# Designing a minibinder for a phosphopantetheine attachment site

The starting design is a helical minibinder of 93 residues, resting mainly through its first two helices against the target, a phosphopantetheine attachment site from Alphaproteobacteria.

Target sequence: MPAHDLTPRRCWDALLEAVTEILDDLGEEPGDMTRQTQINADLGLSSVEAIHLAITLENRLHIALRFEDLAVRDGDYVDDLALGEIHDFVLKSADIAVEAE

Starting binder: SSKDKDDEERQDMALLELLMILRLARENGDPDADEISQMAQDYFRNNRKRMRRKSGLPRILAELLRQILERAPGLSPEVKRAIRRLIRRLERQ

Predicted starting complex, target first:
């Protein structure tokens, strides 16, 4: 429950769970999802769903995500994000939260 | 079109500003910080089809932000000001 016990596997599972729920809300079935799966190109998720995903992960993992650091490059919103990039970002954010304990 | 691109960029920035407001409430230790994040999560789920319409997002975000101000009194003045600023920007188009 608290961020204190977060592991890379738990974060990955939470990411996939959140993405699956968003896809279910859209009437979509998730296929195989890997680190290379792109949320826009492969899953059809837009910036709205990306923000929804970020909020969901913050709430469930009890972490702070500076999502703008991931999603904005040179003042422009990135074209796409791979699940592996999001996972890596979550792990980095969780380490910061754990260290601040 | 040029207008569609400008609208999309404006919408993306407004969505990021929402995230920053939610984070600010948590950083400030506001009693309702977790509640407003849950409200946002629920609102996106319940309004997904409306949010995909061409001009629907600014209205939906403003509705959410007004509900937050109305139903979550445990927010610091700094967070409330940020919310009101975003509402004004969303309503000016």

The binder's Leu15, Leu19, Leu22 and Phe44 cover a hydrophobic strip formed by the target's Val48, Ile51 and Ile55. Around it, binder Arg23, Arg26, Arg48 and Arg52 pair with target Glu68, Glu58, Asp25 and Glu49, respectively. Every structure and every verdict on binding here comes from prediction, not measurement. Each variant makes replacements in the current lead, the best binder so far, and is compared with it.

1. Leu22, in the binder's first helix, rests against target Ile55. Would L22K be a gain or a loss for binding? A large predicted loss. The variant has no reliably modelled position on the target, so new contacts cannot be read. Burying a charge against the hydrophobic strip is the likely problem.

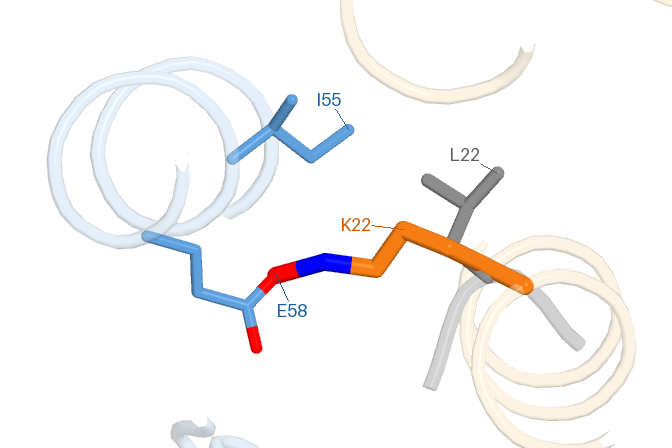
The L22K site beside target Ile55 and Glu58, with the old side chain in gray, the new one in orange and target residues in blue. Each close-up shows one of several predicted models, with close polar atoms joined by dashes; a bond that most other predictions lack is treated as absent in the text.

2. Met20, also in the first helix, lies against target Glu68. Is binding preserved in the M20R variant? Preserved and improved, the prediction says, and this becomes the current lead. Arginine keeps the contact and adds a salt bridge to Glu68. That charge pairing probably outweighs binder Phe44 losing touch with target Ile51.

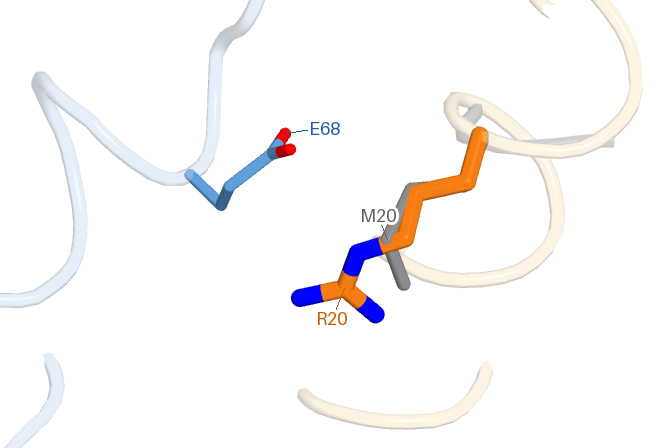
M20R next to target Glu68.

3. Binder Arg23 pairs with target Glu68, hydrogen-bonds to the Leu65 backbone and leans on Arg66. In the second helix, Arg52 pairs with target Glu49, bonds to the Gly44 backbone and touches Leu26. How does R23K with R52D look for binding? Poor; predicted binding deteriorates sharply. Both positions lose those interactions, leaving Lys23 near the target's positive Arg66 and Asp52 near its negative Glu49. Binder Arg20 also loses its salt bridge. Broken pairs and repulsion plausibly explain the drop, though neither replacement can be singled out.

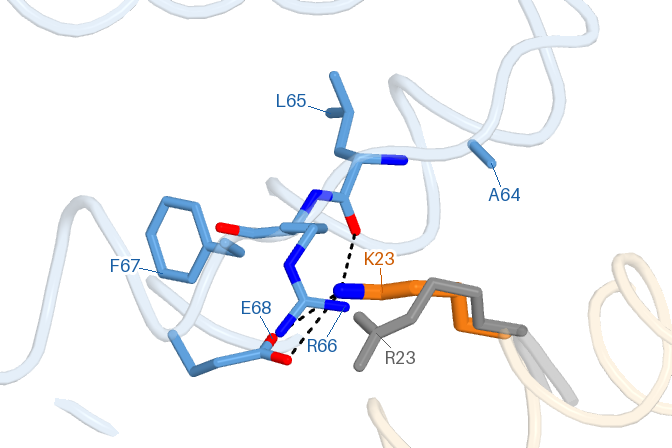
R23K with target Leu65, Arg66 and Glu68.

4. Gln38, in the second helix, only grazes target Asn59. What is the expected outcome of Q38F? Binding likely improves, and the replacement is carried forward. The ring settles against Asn59, while binder Arg48 gains contact with target Ile22. A broad, flat side chain may cover this edge of the site better than a flexible glutamine.

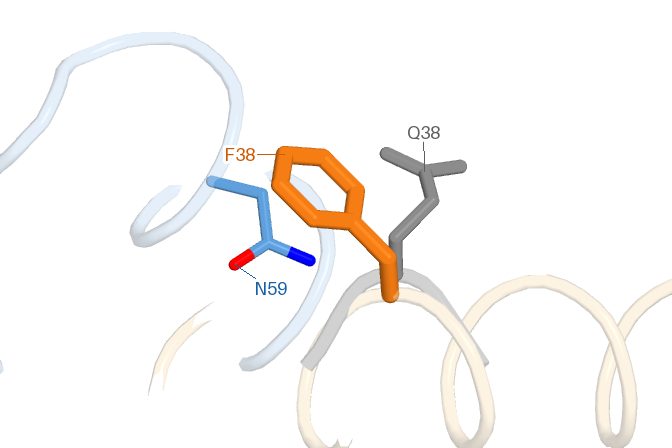
Q38F beside target Asn59.

5. Binder Arg23 holds target Glu68 and the Leu65 backbone, while second-helix Gln41 touches target Ile55 and Thr56 and hydrogen-bonds to Asn59. Would R23L with Q41L be a gain or a loss? A heavy loss, as computed. Leu23 meets target Ala64 and Arg66, and Leu41 meets His52 and Ile55, but leucine side chains cannot hydrogen-bond. Binder Ser37 and Phe38 also let go of target Asn59. Together, the replacements seem to give up more in polar contacts than they recover in packing.

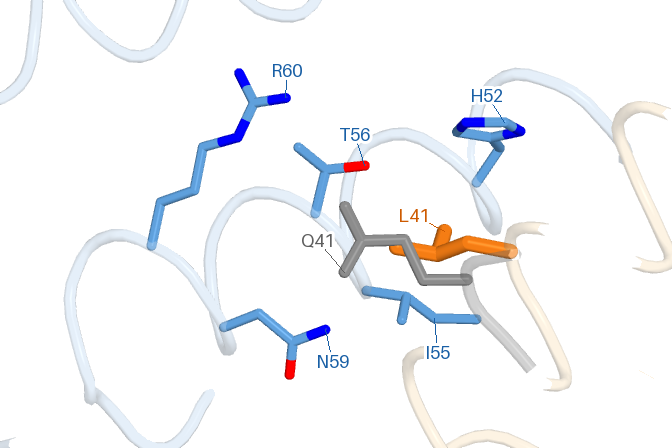
Q41L among target His52, Ile55, Thr56 and Asn59.

6. In the first helix, Leu16 touches target Glu68 and Tyr77, while Glu27 has no lasting target contact. Is binding preserved with L16Y and E27D? No, it is predicted to fall steeply. Tyr16 adds contacts with target Ile51 and Ala71, and Asp27 stays unengaged. These contacts do not explain the drop, and either replacement could be responsible.

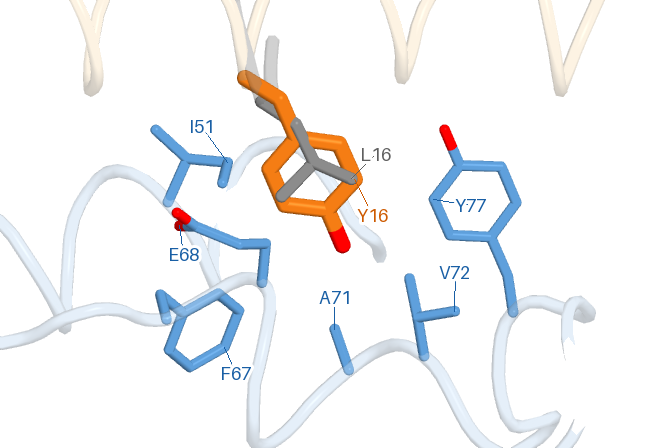
L16Y among target Ile51, Glu68, Ala71 and Tyr77.

7. Ser37, in the second helix, makes a backbone hydrogen bond to target Asn59. How does S37W look for binding? Very poor, with a large modelled decline. Tryptophan reaches target Ile55, Glu58 and Asn59, but the hydrogen bond disappears, as does binder Phe38's contact with Asn59. Its bulk probably disturbs a close fit, despite new polar contacts elsewhere.

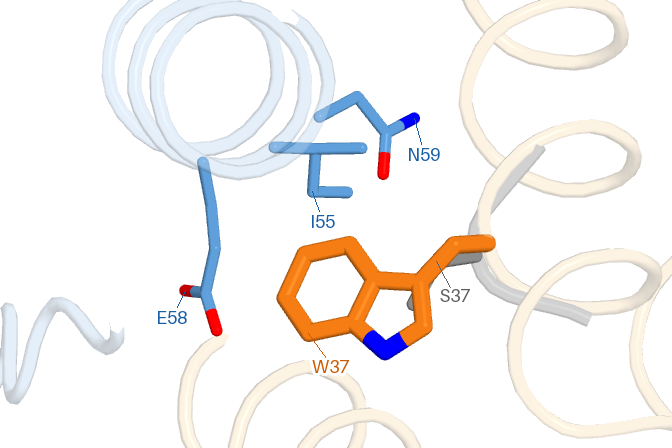
S37W with target Ile55, Glu58 and Asn59.

8. Arg53 sits in a binder loop without a regular partner on the target. What should we expect from R53N? Binding is likely comparable, so the current lead stays. Asparagine finds no partner either. Binder Arg48 loses its salt bridge to target Asp25 and its hydrogen bond to His52, which suggests those links are dispensable.

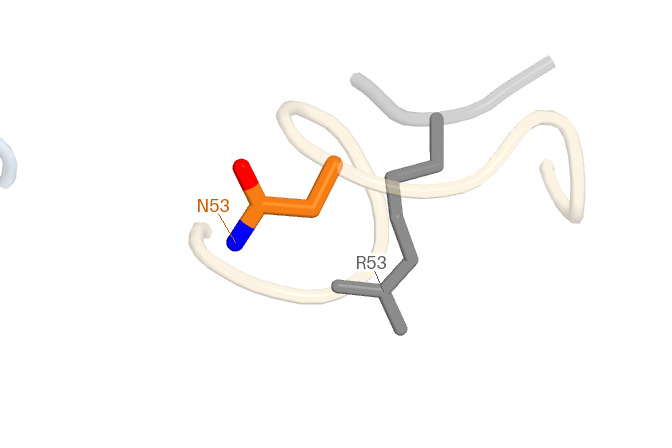
R53N, with no target residue near enough to draw.

9. Arg45, in the second helix, just brushes target Asp25 and His52. Would R45S be a gain or a loss? Neither one, by prediction, and it is not kept. Serine hydrogen-bonds to His52, while binder Arg23 loses its bond to the target's Leu65 backbone. Small gains and losses may cancel.

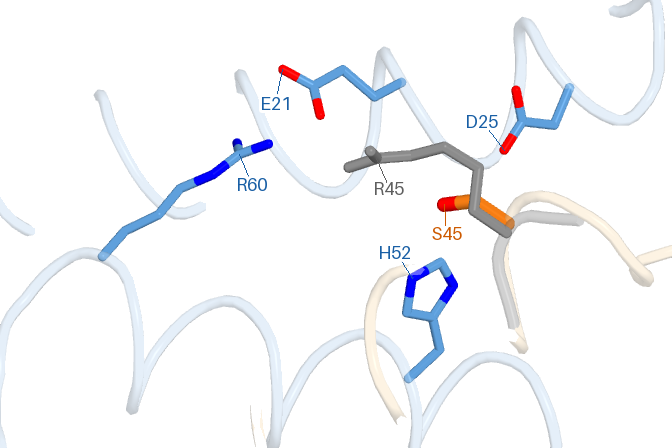
R45S near target Glu21, Asp25, His52 and Arg60.

10. Leu18, in the first helix, makes only glancing contact with target Ile55. Is binding preserved in the L18Y variant? No, computed binding is greatly reduced. Tyrosine also scarcely reaches Ile55, and binder Gln41 loses contact with that residue. So small a change hardly explains the result; the larger ring may upset the packing of the binder's own helices.

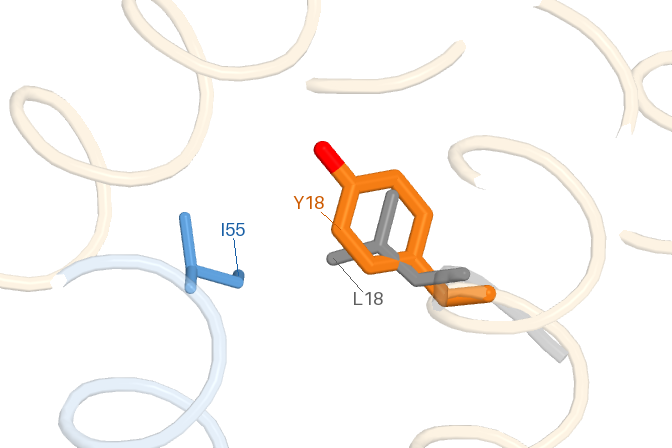
L18Y near target Ile55.

11. Binder Leu16 touches target Glu68 and Tyr77. In the second helix, Arg48 lies across target Ile22, Leu26 and Glu49, pairs with Asp25 and hydrogen-bonds to His52. How does L16F with R48A look? Promising: predicted binding improves, and both replacements join the current lead. Phe16 keeps leucine's contacts and adds target Ile51, Phe67 and Ala71. Ala48 still touches Asp25 and Leu26, and binder Arg45 gains a salt bridge to target Glu21. The ring may fill a largely hydrophobic pocket without the cost of burying tyrosine's hydroxyl, but neither aromatic replacement is tested alone.

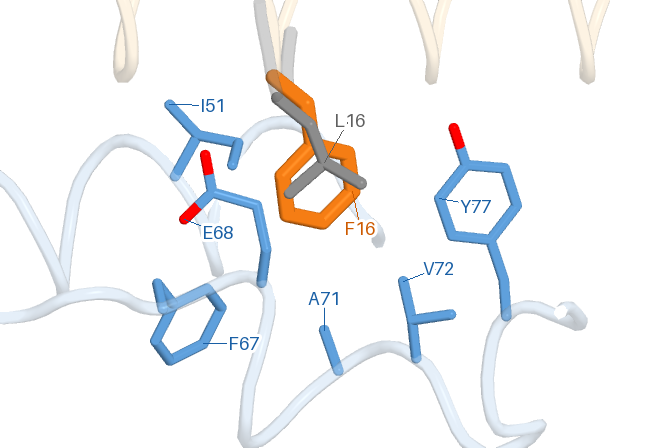
L16F among target Ile51, Phe67, Glu68, Ala71 and Tyr77.

12. Binder Arg45 now pairs with target Glu21 and Asp25 and rests on His52, close to the positive Arg60. What is expected of R45S in this setting? Binding likely matches the current lead, which stands. Serine hydrogen-bonds to Asp25. That bond, with relief from repulsion by Arg60, may offset the lost salt bridges.

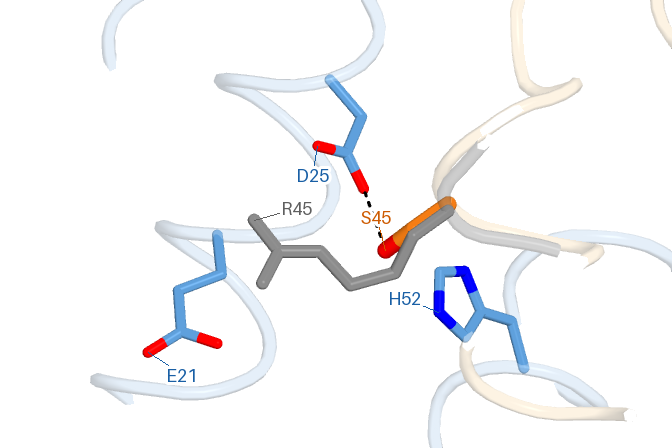
R45S beside target Glu21, Asp25 and His52.

13. Gly74 lies in a binder loop with no persistent target contact. Would G74N be a gain or a loss? Neither is predicted, and glycine stays. Asparagine also remains off the interface, which probably accounts for the indifference.

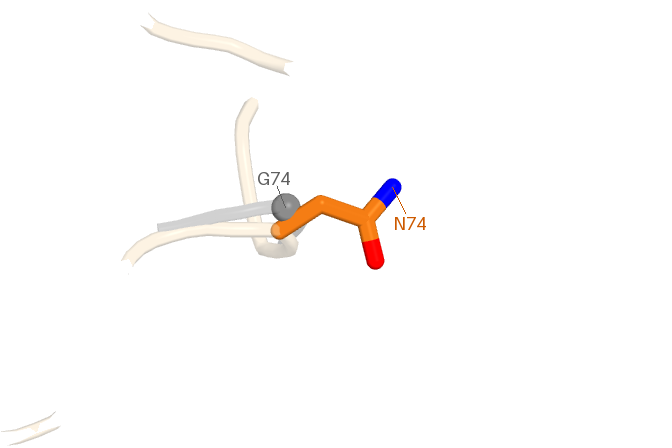
G74N, with no target residue within drawing range.

14. Leu19, in the first helix, nestles against target Ile51, Ile55 and Phe67. Is binding preserved in the L19Y variant? Yes, essentially preserved in the prediction, so the current lead is unchanged. Tyrosine keeps those contacts, adds target Ala54 and hydrogen-bonds to Glu58 and the backbones of Leu65 and Phe67. The new bonds may only repay the cost of stripping water from the polar groups.

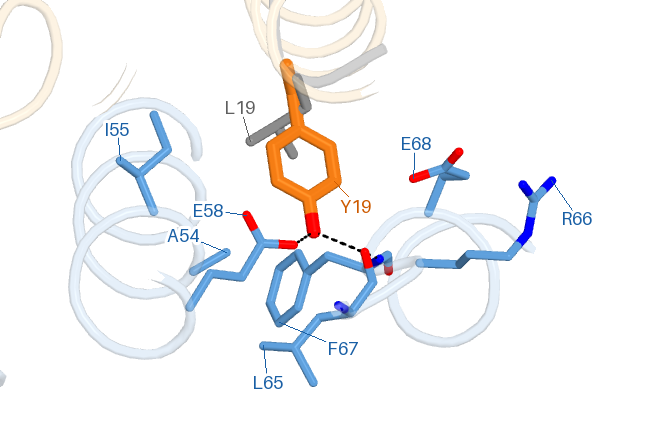
L19Y with target Ile55, Glu58, Leu65 and Phe67.

15. Gly56, in the third helix, has no stable contact with the target. How does G56K look for binding? Unremarkable, with modelled binding unchanged, and it is not adopted. Lysine finds no partner, suggesting that extra positive charge does little without an acidic target residue in reach.

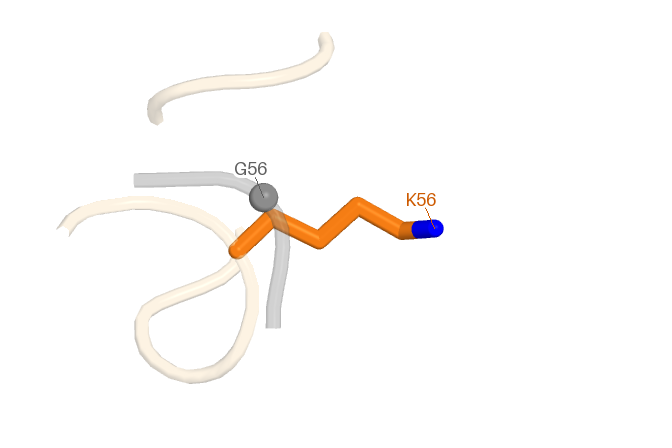
G56K, with no target residue close enough to show.

16. In the first helix, Asp12 hydrogen-bonds to target Ser47 and touches Tyr77, while binder Arg45 pairs with target Glu21 and Asp25. What is the expected outcome of D12I with R45S? Likely comparable binding, and neither is carried forward. Ile12 rests against Ser47 and Tyr77, and Ser45 again bonds to Asp25. Since R45S alone is neutral, nonpolar contact appears able to stand in for the hydrogen bond at position 12.

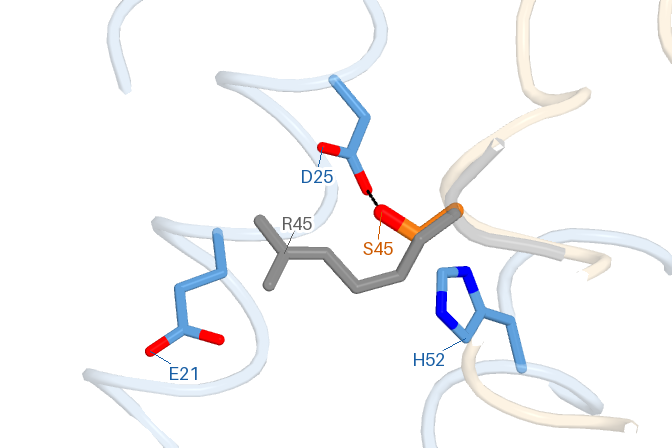
The R45S replacement of this pair, with target Glu21, Asp25 and His52.

17. Ser2, at the start of the first helix, makes no sustained target contact. Would S2G be a gain or a loss? Neither one, as computed, so serine remains. Glycine makes no contact either, and added flexibility probably matters little at the end of a chain.

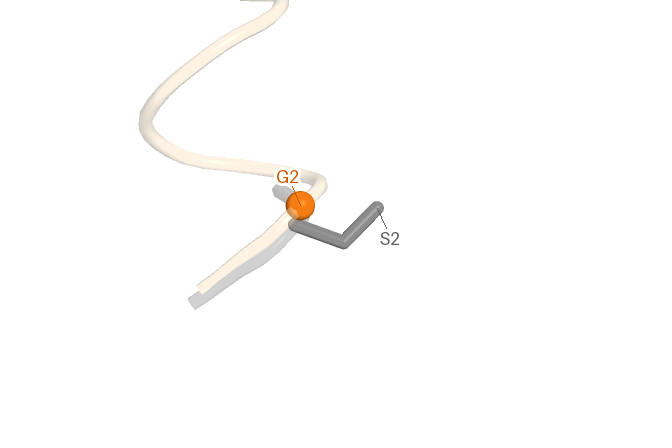
S2G, with no target residue nearby to draw.

18. Leu15, in the first helix, fits against target Ser47, Val48 and Ile51. Is binding preserved in the L15I variant? No, predicted binding is reduced, and leucine stays. Isoleucine keeps Val48 and Ile51 but loses Ser47, and binder Phe44 slips off target Val48. The two side chains are the same size, so branching closer to the backbone probably spoils the fit.

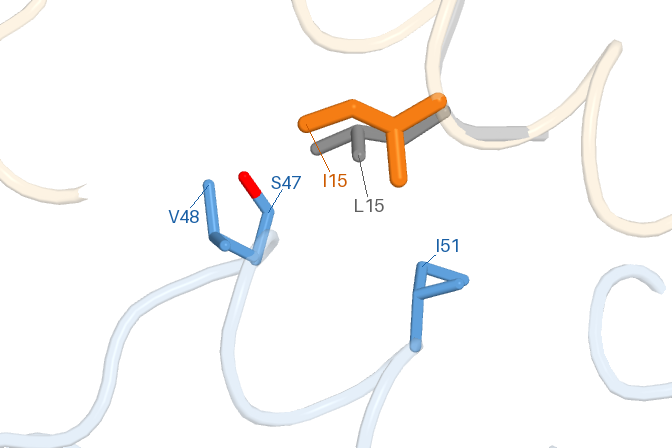
L15I against target Ser47, Val48 and Ile51.

The best design is variant 11, carrying L16F, M20R, Q38F and R48A. Its interface is confidently modelled, and its predicted binding is far better than that of the starting design.

Final binder: SSKDKDDEERQDMALFELLRILRLARENGDPDADEISFMAQDYFRNNAKRMRRKSGLPRILAELLRQILERAPGLSPEVKRAIRRLIRRLERQ

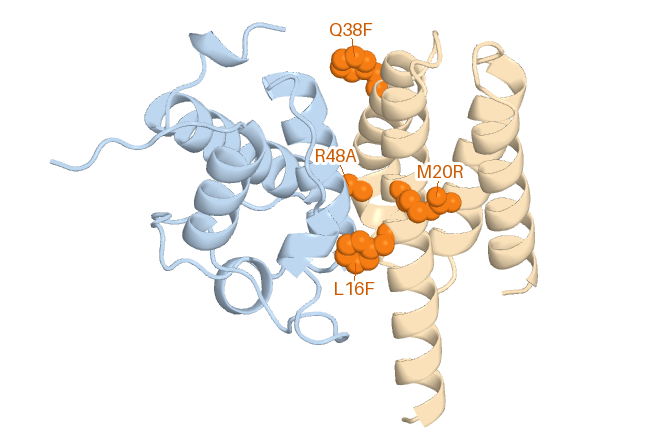
The final complex, with the target in pale blue, the binder in pale orange and the side chains that differ from the start as orange spheres.

Against this target, the predictions favor a closely fitted hydrophobic center. Binder Leu15, Leu19, Leu22 and Phe44 cover target Val48, Ile51 and Ile55. Phe16, favored together with a small Ala48, extends that cover across the target's Phe67, Ala71 and Tyr77. Binder position 19 also accepts tyrosine, and positions 12 and 45 tolerate quite different chemistry.

At the rim, the predictions favor arginines that reach the target's acidic groups: Arg23 to Glu68, Arg26 (never varied) to Glu58, and Arg52 to Glu28 and Glu49. Arg20 helps when introduced, although its salt bridge is not a steady feature of the final model. Target Asn59 is best served by a small Ser37, an aromatic Phe38 and a hydrogen-bonding Gln41.

The changes to avoid in the binder, by these predictions, are lysine at 22, isoleucine at 15, bulky rings at 18 or 37, the L16Y and E27D pair, and combinations that strip polar contacts from 23 along with 41 or 52. Replacements at 2, 53, 56 and 74, away from the interface, bring no expected gain.